# Minibinder mutations against a bacterial DUF1801 domain-containing protein

A tryptophan on a β-strand is the landmark of this site on a bacterial DUF1801 domain-containing protein, where hydrophobic side chains lie among several lysines. All structures and binding outcomes below came from prediction, not from experiment.

Target: MNEDIQSYINKYSNEIIQLFTDLRKLVVDSVSQTVDEKLWAKLPSYYIEDRFIRIIPFKDHINVEAKAVVQYRAELKEFKITPKGMLQIYINQNIPKDILTLIFKETLLG

Starting binder, 66 residues: NDFDDEDTYDRYVDIIEDYYEPGEIDIVKEFLEWAKKQVSNKKKFIKSLKKLGDYPGFKELIKEVQ

Backbone model:
């Protein structure tokens, strides 16, 4: 994990740190290509070229920004999606790994 | 730096509106303090932030960041 990202996430609760770490692992594992991990505007971000995923932690949930999220609304009925198309995952929810793997792959490989 | 083009200082306002939720004052403050260090024209940056003045708590937050 990038040192700046580690410092950023350490201020959050253990539940958020774990959820973030699980989501980060899923992003990296969804593709075989090297994913560039950096802070963009203080937001944890994962790039292949100009395509990106952002994992944005809050007090009790994480917002996932990925272009393909809106294409999977029917599969994501258990989750809230913001008006801007970000998937919200709360600390009491399970990560939808199979759907997110498709979302992350389609977003990064376009 | 993509964030120091004076024509794009409104972009910091857009980032707050797009990526931060109402009531996340501490996180927004941290972002604004970082953004202030990125810009060469601090007066123009602060002027662009006044567009957030209609959001609860942001007037006081902007004064603290000045």
């Amino acid at each position: 994990m990038n040192e700046d990202i580690q410092s950023y996430i350490n201020k959050y609760s253990n539940e958020i740190i774990q959820l973030f770490t699980d989501l980060r692992k899923l992003v990296v594992d969804s593709v075989s290509q090297t994913v560039d991990e950096k802070l963009w505007a203080k937001l944890p971000s994962y790039y292949i070229e100009d395509r990106f995923i952002r994992i944005i932690p809050f007090k009790d949930h994480i917002n996932v920004e990925a272009k393909a999220v809106v294409q999977y609304r029917a599969e994501l009925k258990e989750f809230k999606i913001t008006p801007k198309g970000m998937l919200q995952i709360y600390i009491n929810q399970n990560i939808p790994k199979d759907i997110l793997t498709l979302i992350f792959k389609e977003t990064l490989l376009g | 730096n993509d964030f120091d083009d004076e024509d794009t200082y409104d972009r910091y306002v857009d980032i707050i509106e797009d990526y931060y939720e109402p009531g996340e004052i501490d996180i927004v403050k941290e972002f604004l303090e970082w953004a202030k260090k990125q810009v060469s024209n601090k007066k123009k940056f602060i002027k662009s932030l006044k567009k957030l003045g209609d959001y609860p708590g942001f007037k006081e937050l902007i004064k603290e960041v000045q």

Initially, binder Phe3, Ile15 and Tyr19 gathered around target Trp40, while binder Phe31 and Trp34 covered target Ala41 and Lys42. Each variant was made from and compared with the parent, the best design up to that point.

## 1. I15Y + E24S

I15Y + E24S was predicted to bind far more poorly than the parent. Binder Ile15, in helix 1, had rested against target Trp40, and loop residue Glu24 against target Phe58. The variant could not be placed reliably. Tyrosine may have crowded the interface, though the serine could also have contributed.

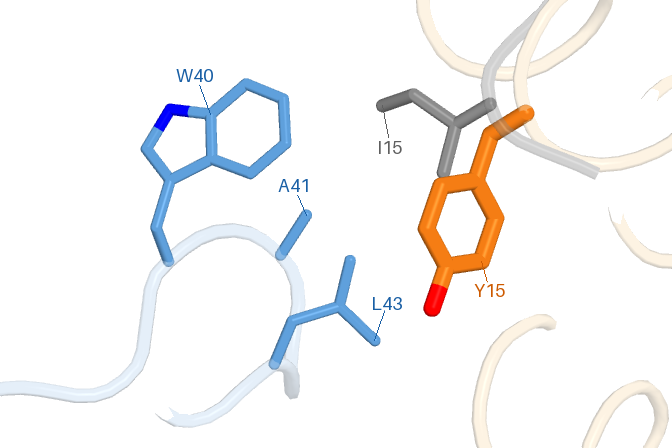
I15Y overlaid on the parent's pose near target Trp40, Ala41 and Leu43, with the old side chain gray, the new orange and target residues blue. Throughout, dashed lines are the polar contacts of just the one model drawn; the discussion ignores those that don't recur across predictions.

## 2. I27M + E30Q

The I27M + E30Q variant was a weaker binder in the model. In binder helix 2, Ile27 had grazed target Tyr12, Pro57 and Phe58, and Glu30 had formed a salt bridge with target Lys11. No dependable pose emerged. Neutral glutamine cannot keep that charge pair, a plausible but unisolated cause.

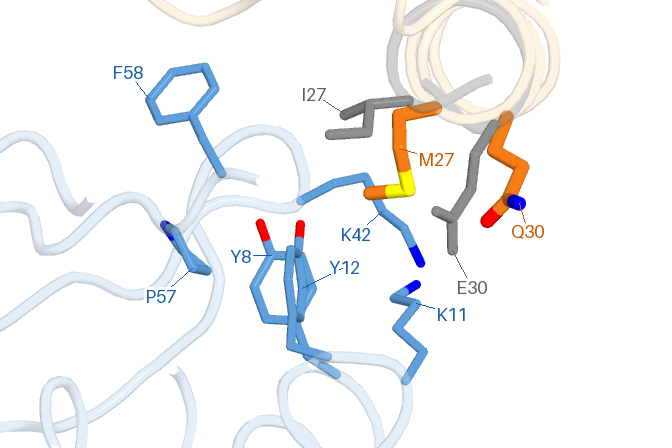
I27M + E30Q near target Lys11, Tyr12, Pro57 and Phe58.

## 3. I15F

I15F greatly weakened the predicted association. Replacing the binder isoleucine beside target Trp40 was enough to leave the pose uncertain. Phenylalanine is also hydrophobic, so the problem was probably size or shape, which would fit the tyrosine result too.

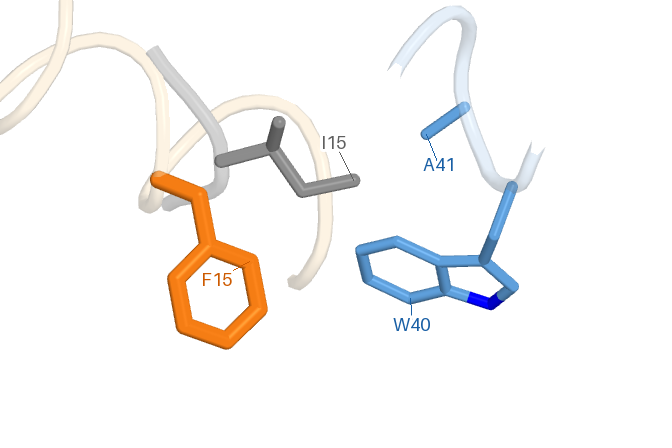
I15F overlaid on the parent's pose beside target Trp40 and Ala41.

## 4. F31A

With F31A, predicted affinity fell sharply. Binder Phe31, in helix 2, had lain across target Ala41 and Lys42, and without it no convincing complex formed. Alanine was presumably too short to cover them.

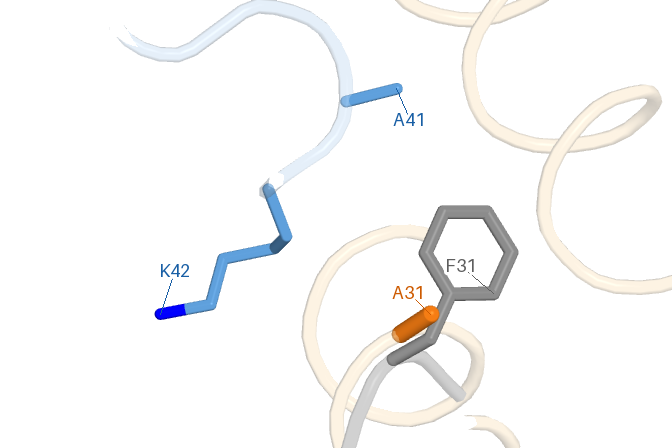
F31A overlaid on the parent's pose beside target Ala41 and Lys42.

## 5. F3I + F31Q

F3I + F31Q was likely a much poorer binder than the parent. Phe3, in the binder's opening loop, had touched target Trp40 and Ala41, next to the patch covered by Phe31. The variant found no reliable pose, perhaps because this stretch lost both rings at once.

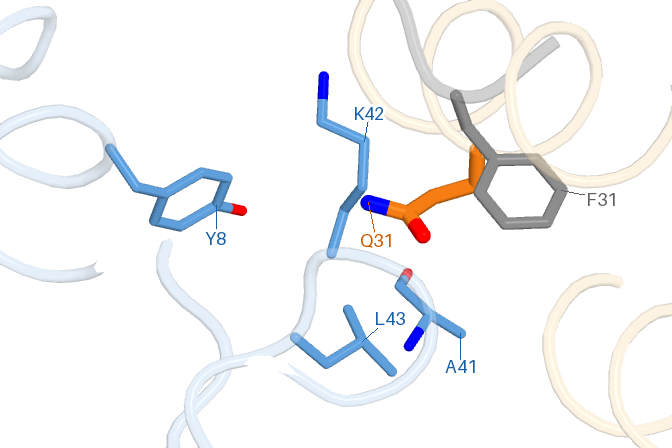
The F31Q mutation near target Tyr8, Ala41, Lys42 and Leu43.

## 6. R11I + E21P + E24A + E30I

This variant was modelled as a far weaker binder. Binder Arg11 had brushed target Trp40, Glu21 and Glu24 had met target Phe58, and Glu30 had paired with target Lys11. Its placement was unresolved. The missing salt bridge, Glu21's lost hydrogen bonds and a new proline in helix 1 were all possible causes.

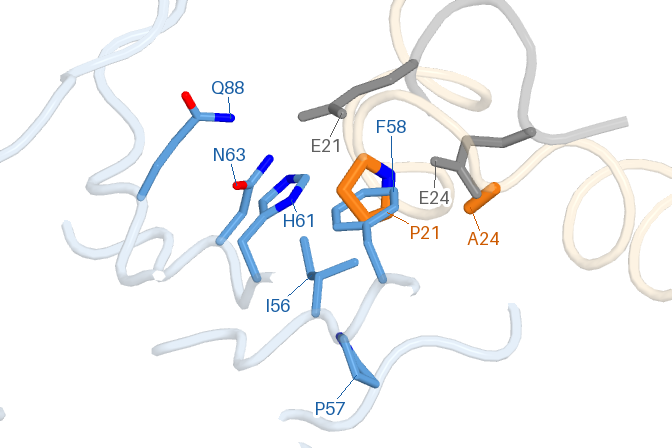
E21P and E24A overlaid on the parent's pose near target Phe58, His61, Asn63 and Gln88.

## 7. E21L

E21L strengthened the predicted association and became the parent. Binder Glu21 had touched target Phe58 and hydrogen-bonded to His61, Asn63 and Gln88, whereas leucine made no lasting contact. Binder Glu24 moved from target Phe58 to Lys59, and binder Tyr19 left target Arg54. The contacts did not explain the gain, though the hydrogen bonds may not have repaid the cost of stripping water from a carboxylate.

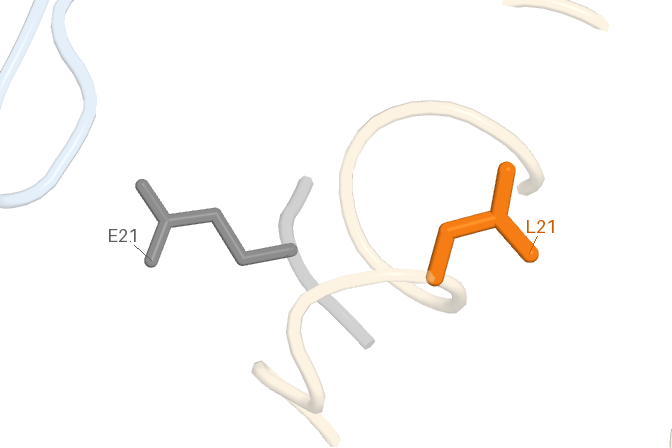
E21L, with no target residue near enough to draw.

## 8. T8S + I25L

Predicted affinity rose with T8S + I25L, and both mutations were kept. Neither binder position, in helices 1 and 2 respectively, contacted the target consistently before or after. Any benefit was probably indirect, perhaps through the binder's own fold.

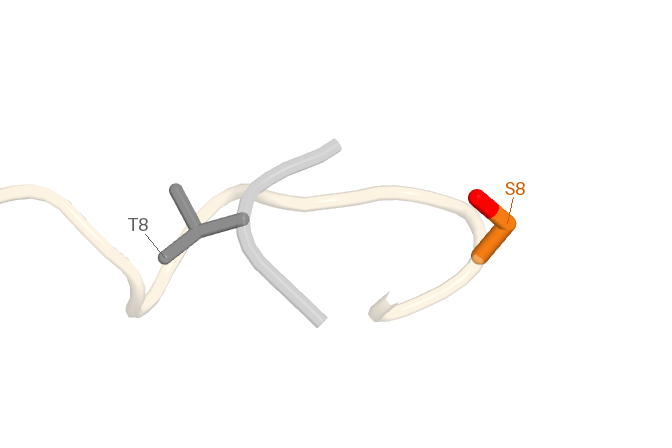
The T8S mutation, with no target residue within drawing range.

## 9. E64I

E64I was likely a poorer binder than the parent. Neither side chain at this position in binder helix 4 engaged the target, so contacts offered no explanation. Isoleucine may simply have suited the helix less well.

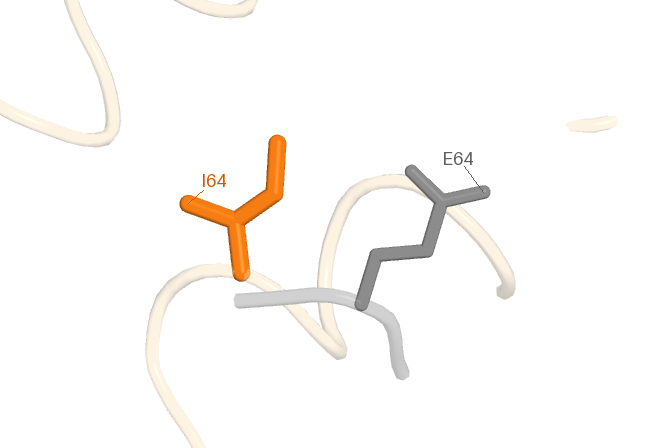
E64I, with no target residue close enough to show.

## 10. D2S + F31R

The D2S + F31R variant was computed to be a much weaker binder. Binder Ser2 made a backbone hydrogen bond to target Trp40, where Asp2 had made no regular contact. Binder Arg31 hydrogen-bonded to target Tyr8 but gave up phenylalanine's cover of Ala41 and Lys42.

The pose shifted: binder Ile15 and Tyr19 left target Trp40, and Ile15 met Leu43. The new contacts apparently did not compensate for the lost packing.

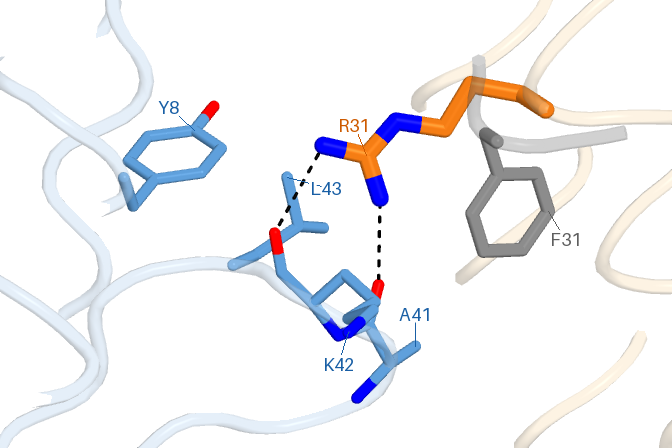
The F31R mutation among target Tyr8, Ala41, Lys42 and Leu43.

## 11. D2S + P22A + I27E + F31R

Relative to the parent, this combination strengthened the predicted association, and it was carried forward. The pose again shifted, taking binder Ile15 and Tyr19 off target Trp40, which Ser2 only skimmed. Binder Arg31 now hydrogen-bonded to target Tyr8 and the backbone of Ala41 and Lys42, and lay along Lys42 and Leu43.

Binder Ala22 reached target Phe58, which proline had not, and Glu27 turned a glancing contact with target Lys11 into a salt bridge. Only P22A + I27E separated this variant from the previous one, so one or both made the difference, possibly by settling the shifted pose.

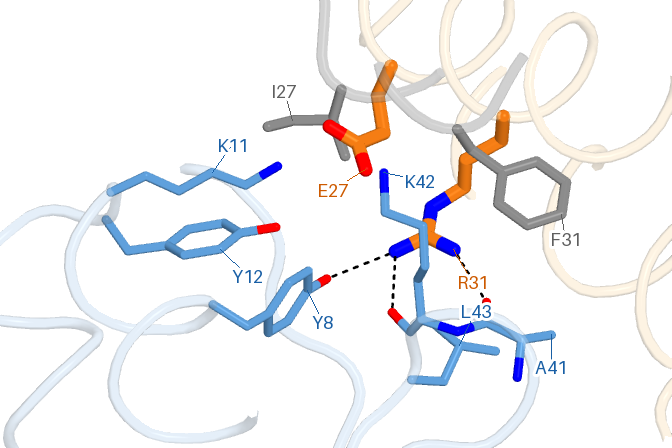
F31R and I27E near target Tyr8, Lys11, Ala41, Lys42 and Leu43.

## 12. R11N + I15W + R31Q + W34Q

Predicted affinity dropped steeply with these mutations. In the parent, binder Arg11 touched target Trp40 and Phe52 and formed a salt bridge with Glu65, despite the like charge of nearby Arg54. Binder Ile15 sat against target Leu43 and Ile56, while Arg31 and Trp34 held Ala41 and Lys42. No trustworthy pose remained. Shortening both arginines, removing Trp34's ring and enlarging position 15 could each have mattered.

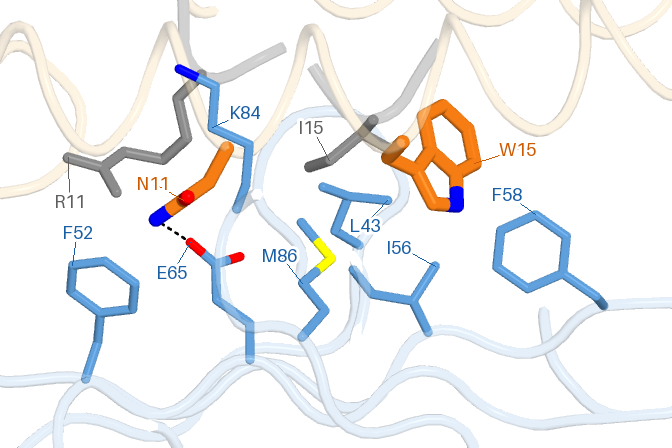
I15W and R11N near target Leu43, Phe52, Ile56 and Glu65.

## 13. K50E

K50E was predicted to be on par with the parent and was not kept. Neither lysine nor glutamate here in binder helix 3 had a persistent target contact, which probably explained the tolerance of a charge reversal.

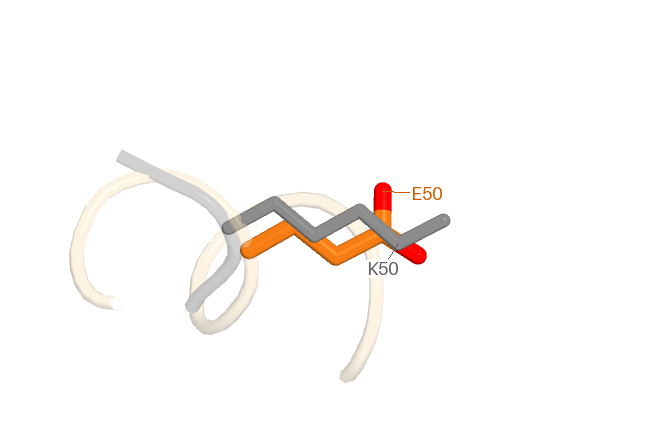
K50E, with no target residue near enough to appear.

## 14. S8N + I15L + D18W + Y19Q

This variant was a far weaker binder in the prediction. Along binder helix 1, Ser8 had grazed target Trp40, Ile15 had met Leu43 and Ile56, and Asp18 had touched Phe58. Binder Tyr19 had spanned target Ile56 and Phe58 and hydrogen-bonded to the Pro57 backbone. The variant's pose was uncertain, probably because so much of this face was reshaped together.

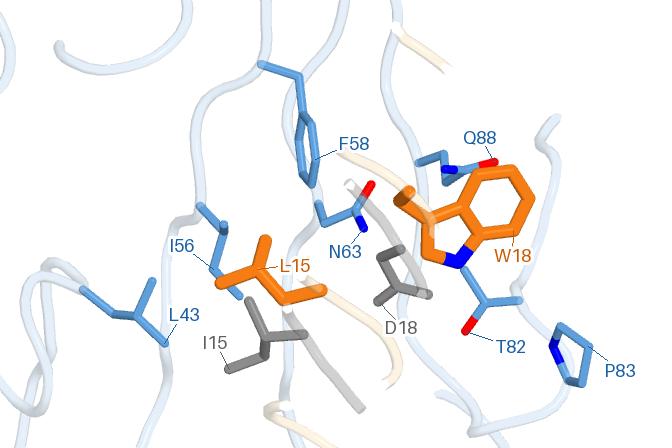
D18W and I15L near target Leu43, Ile56, Phe58 and Asn63.

## 15. Y19D + E24I

Y19D + E24I severely weakened the modelled association. Besides Tyr19, it removed binder Glu24, which had touched target Phe58 and Lys59 and hydrogen-bonded to the Lys59 backbone. No credible complex resulted. A short, charged aspartate was likely a poor match for target Ile56 and Phe58, although its effect was not isolated.

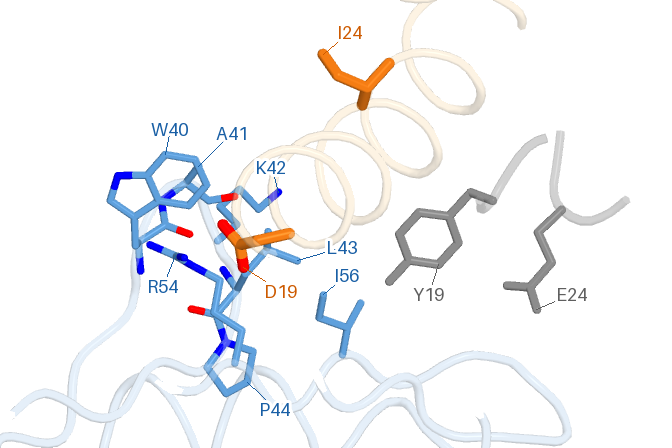
Y19D and E24I overlaid on an earlier pose, with target Trp40, Leu43, Arg54 and Ile56 drawn.

## 16. S2D + F3L

Predicted affinity went up with S2D + F3L, which became the parent. Where serine had skimmed target Trp40, the restored binder Asp2 lay against Trp40 and Ala41 and made backbone hydrogen bonds with both. Binder Leu3 kept phenylalanine's contact with Trp40 but not Ala41, perhaps making room for Asp2. Binder Glu24 also lost its unfavorable closeness to target Asp60. Neither mutation could be credited alone.

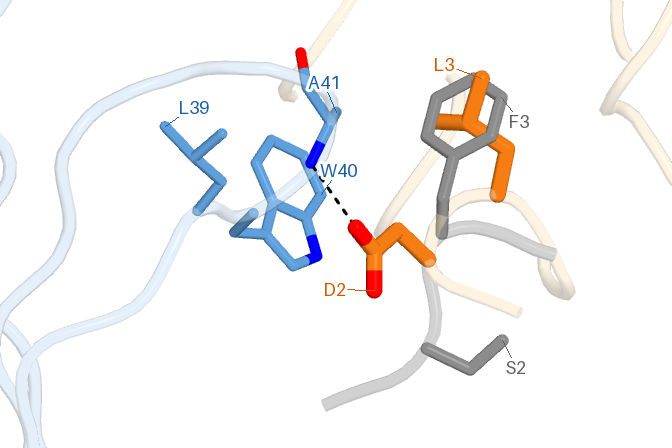
S2D + F3L beside target Leu39, Trp40 and Ala41.

## 17. Y19V

Y19V was likely a far poorer binder than the parent. Binder Val19 still touched target Phe58 but lost Ile56 and the hydrogen bond to the Pro57 backbone, and binder Asp18 slipped off Phe58. Hydrophobicity alone seemed insufficient without tyrosine's reach and hydroxyl, consistent with the glutamine and aspartate variants.

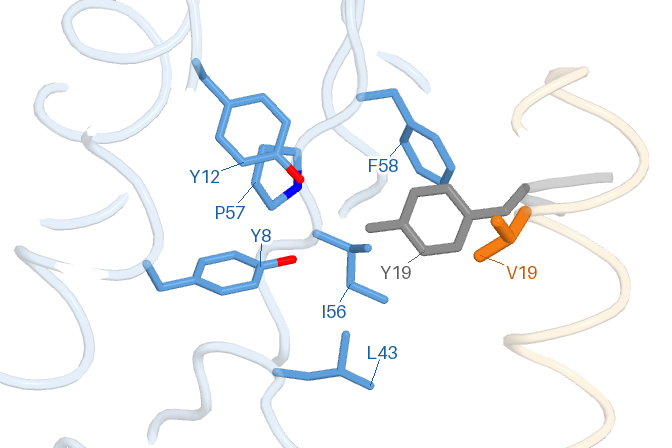
Y19V near target Ile56, Pro57 and Phe58.

## The best design

Variant 16 was the best overall, with a confidently modelled interface and far stronger predicted binding than the start. It carried F3L + T8S + E21L + P22A + I25L + I27E + F31R.

Final binder: NDLDDEDSYDRYVDIIEDYYLAGELDEVKERLEWAKKQVSNKKKFIKSLKKLGDYPGFKELIKEVQ

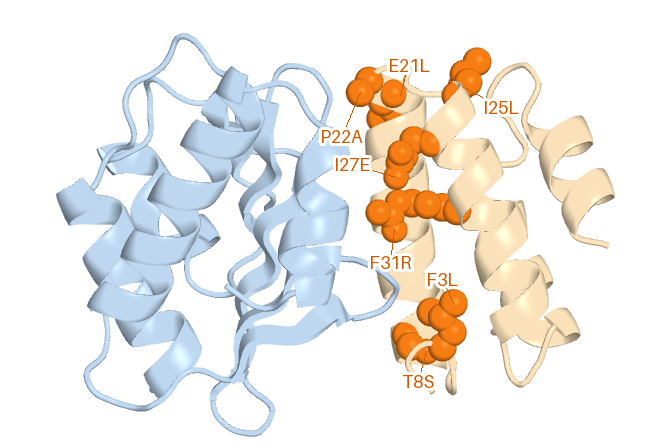
The final complex, with the target pale blue, the binder pale orange and side chains that differ from the start as orange spheres.

## What the target wants

The predictions favored a compact aliphatic side chain at binder position 15, ultimately against target Leu43 and Ile56, and tyrosine at 19, spanning target Ile56 and Phe58 and bonding to the Pro57 backbone. Single mutations supported these positions most directly.

In the best model, binder Asp2, Leu3, Arg11 and Tyr12 surrounded target Trp40, with Arg11 also pairing with target Glu65. Binder Asp18, Ala22 and Glu24 lined target Phe58. Binder Trp34 and a large residue at 31 held target Ala41 and Lys42, though arginine there was favored only alongside P22A + I27E. An acidic side chain facing target Lys11 appeared useful, first from position 30 and later from 27.

The predictions disfavored aromatics at binder position 15, smaller residues at 19 or 31, and replacing several contact residues along helix 1 at once. They also preferred leucine to glutamate at 21, so a hydrogen-bond network was not always worth keeping.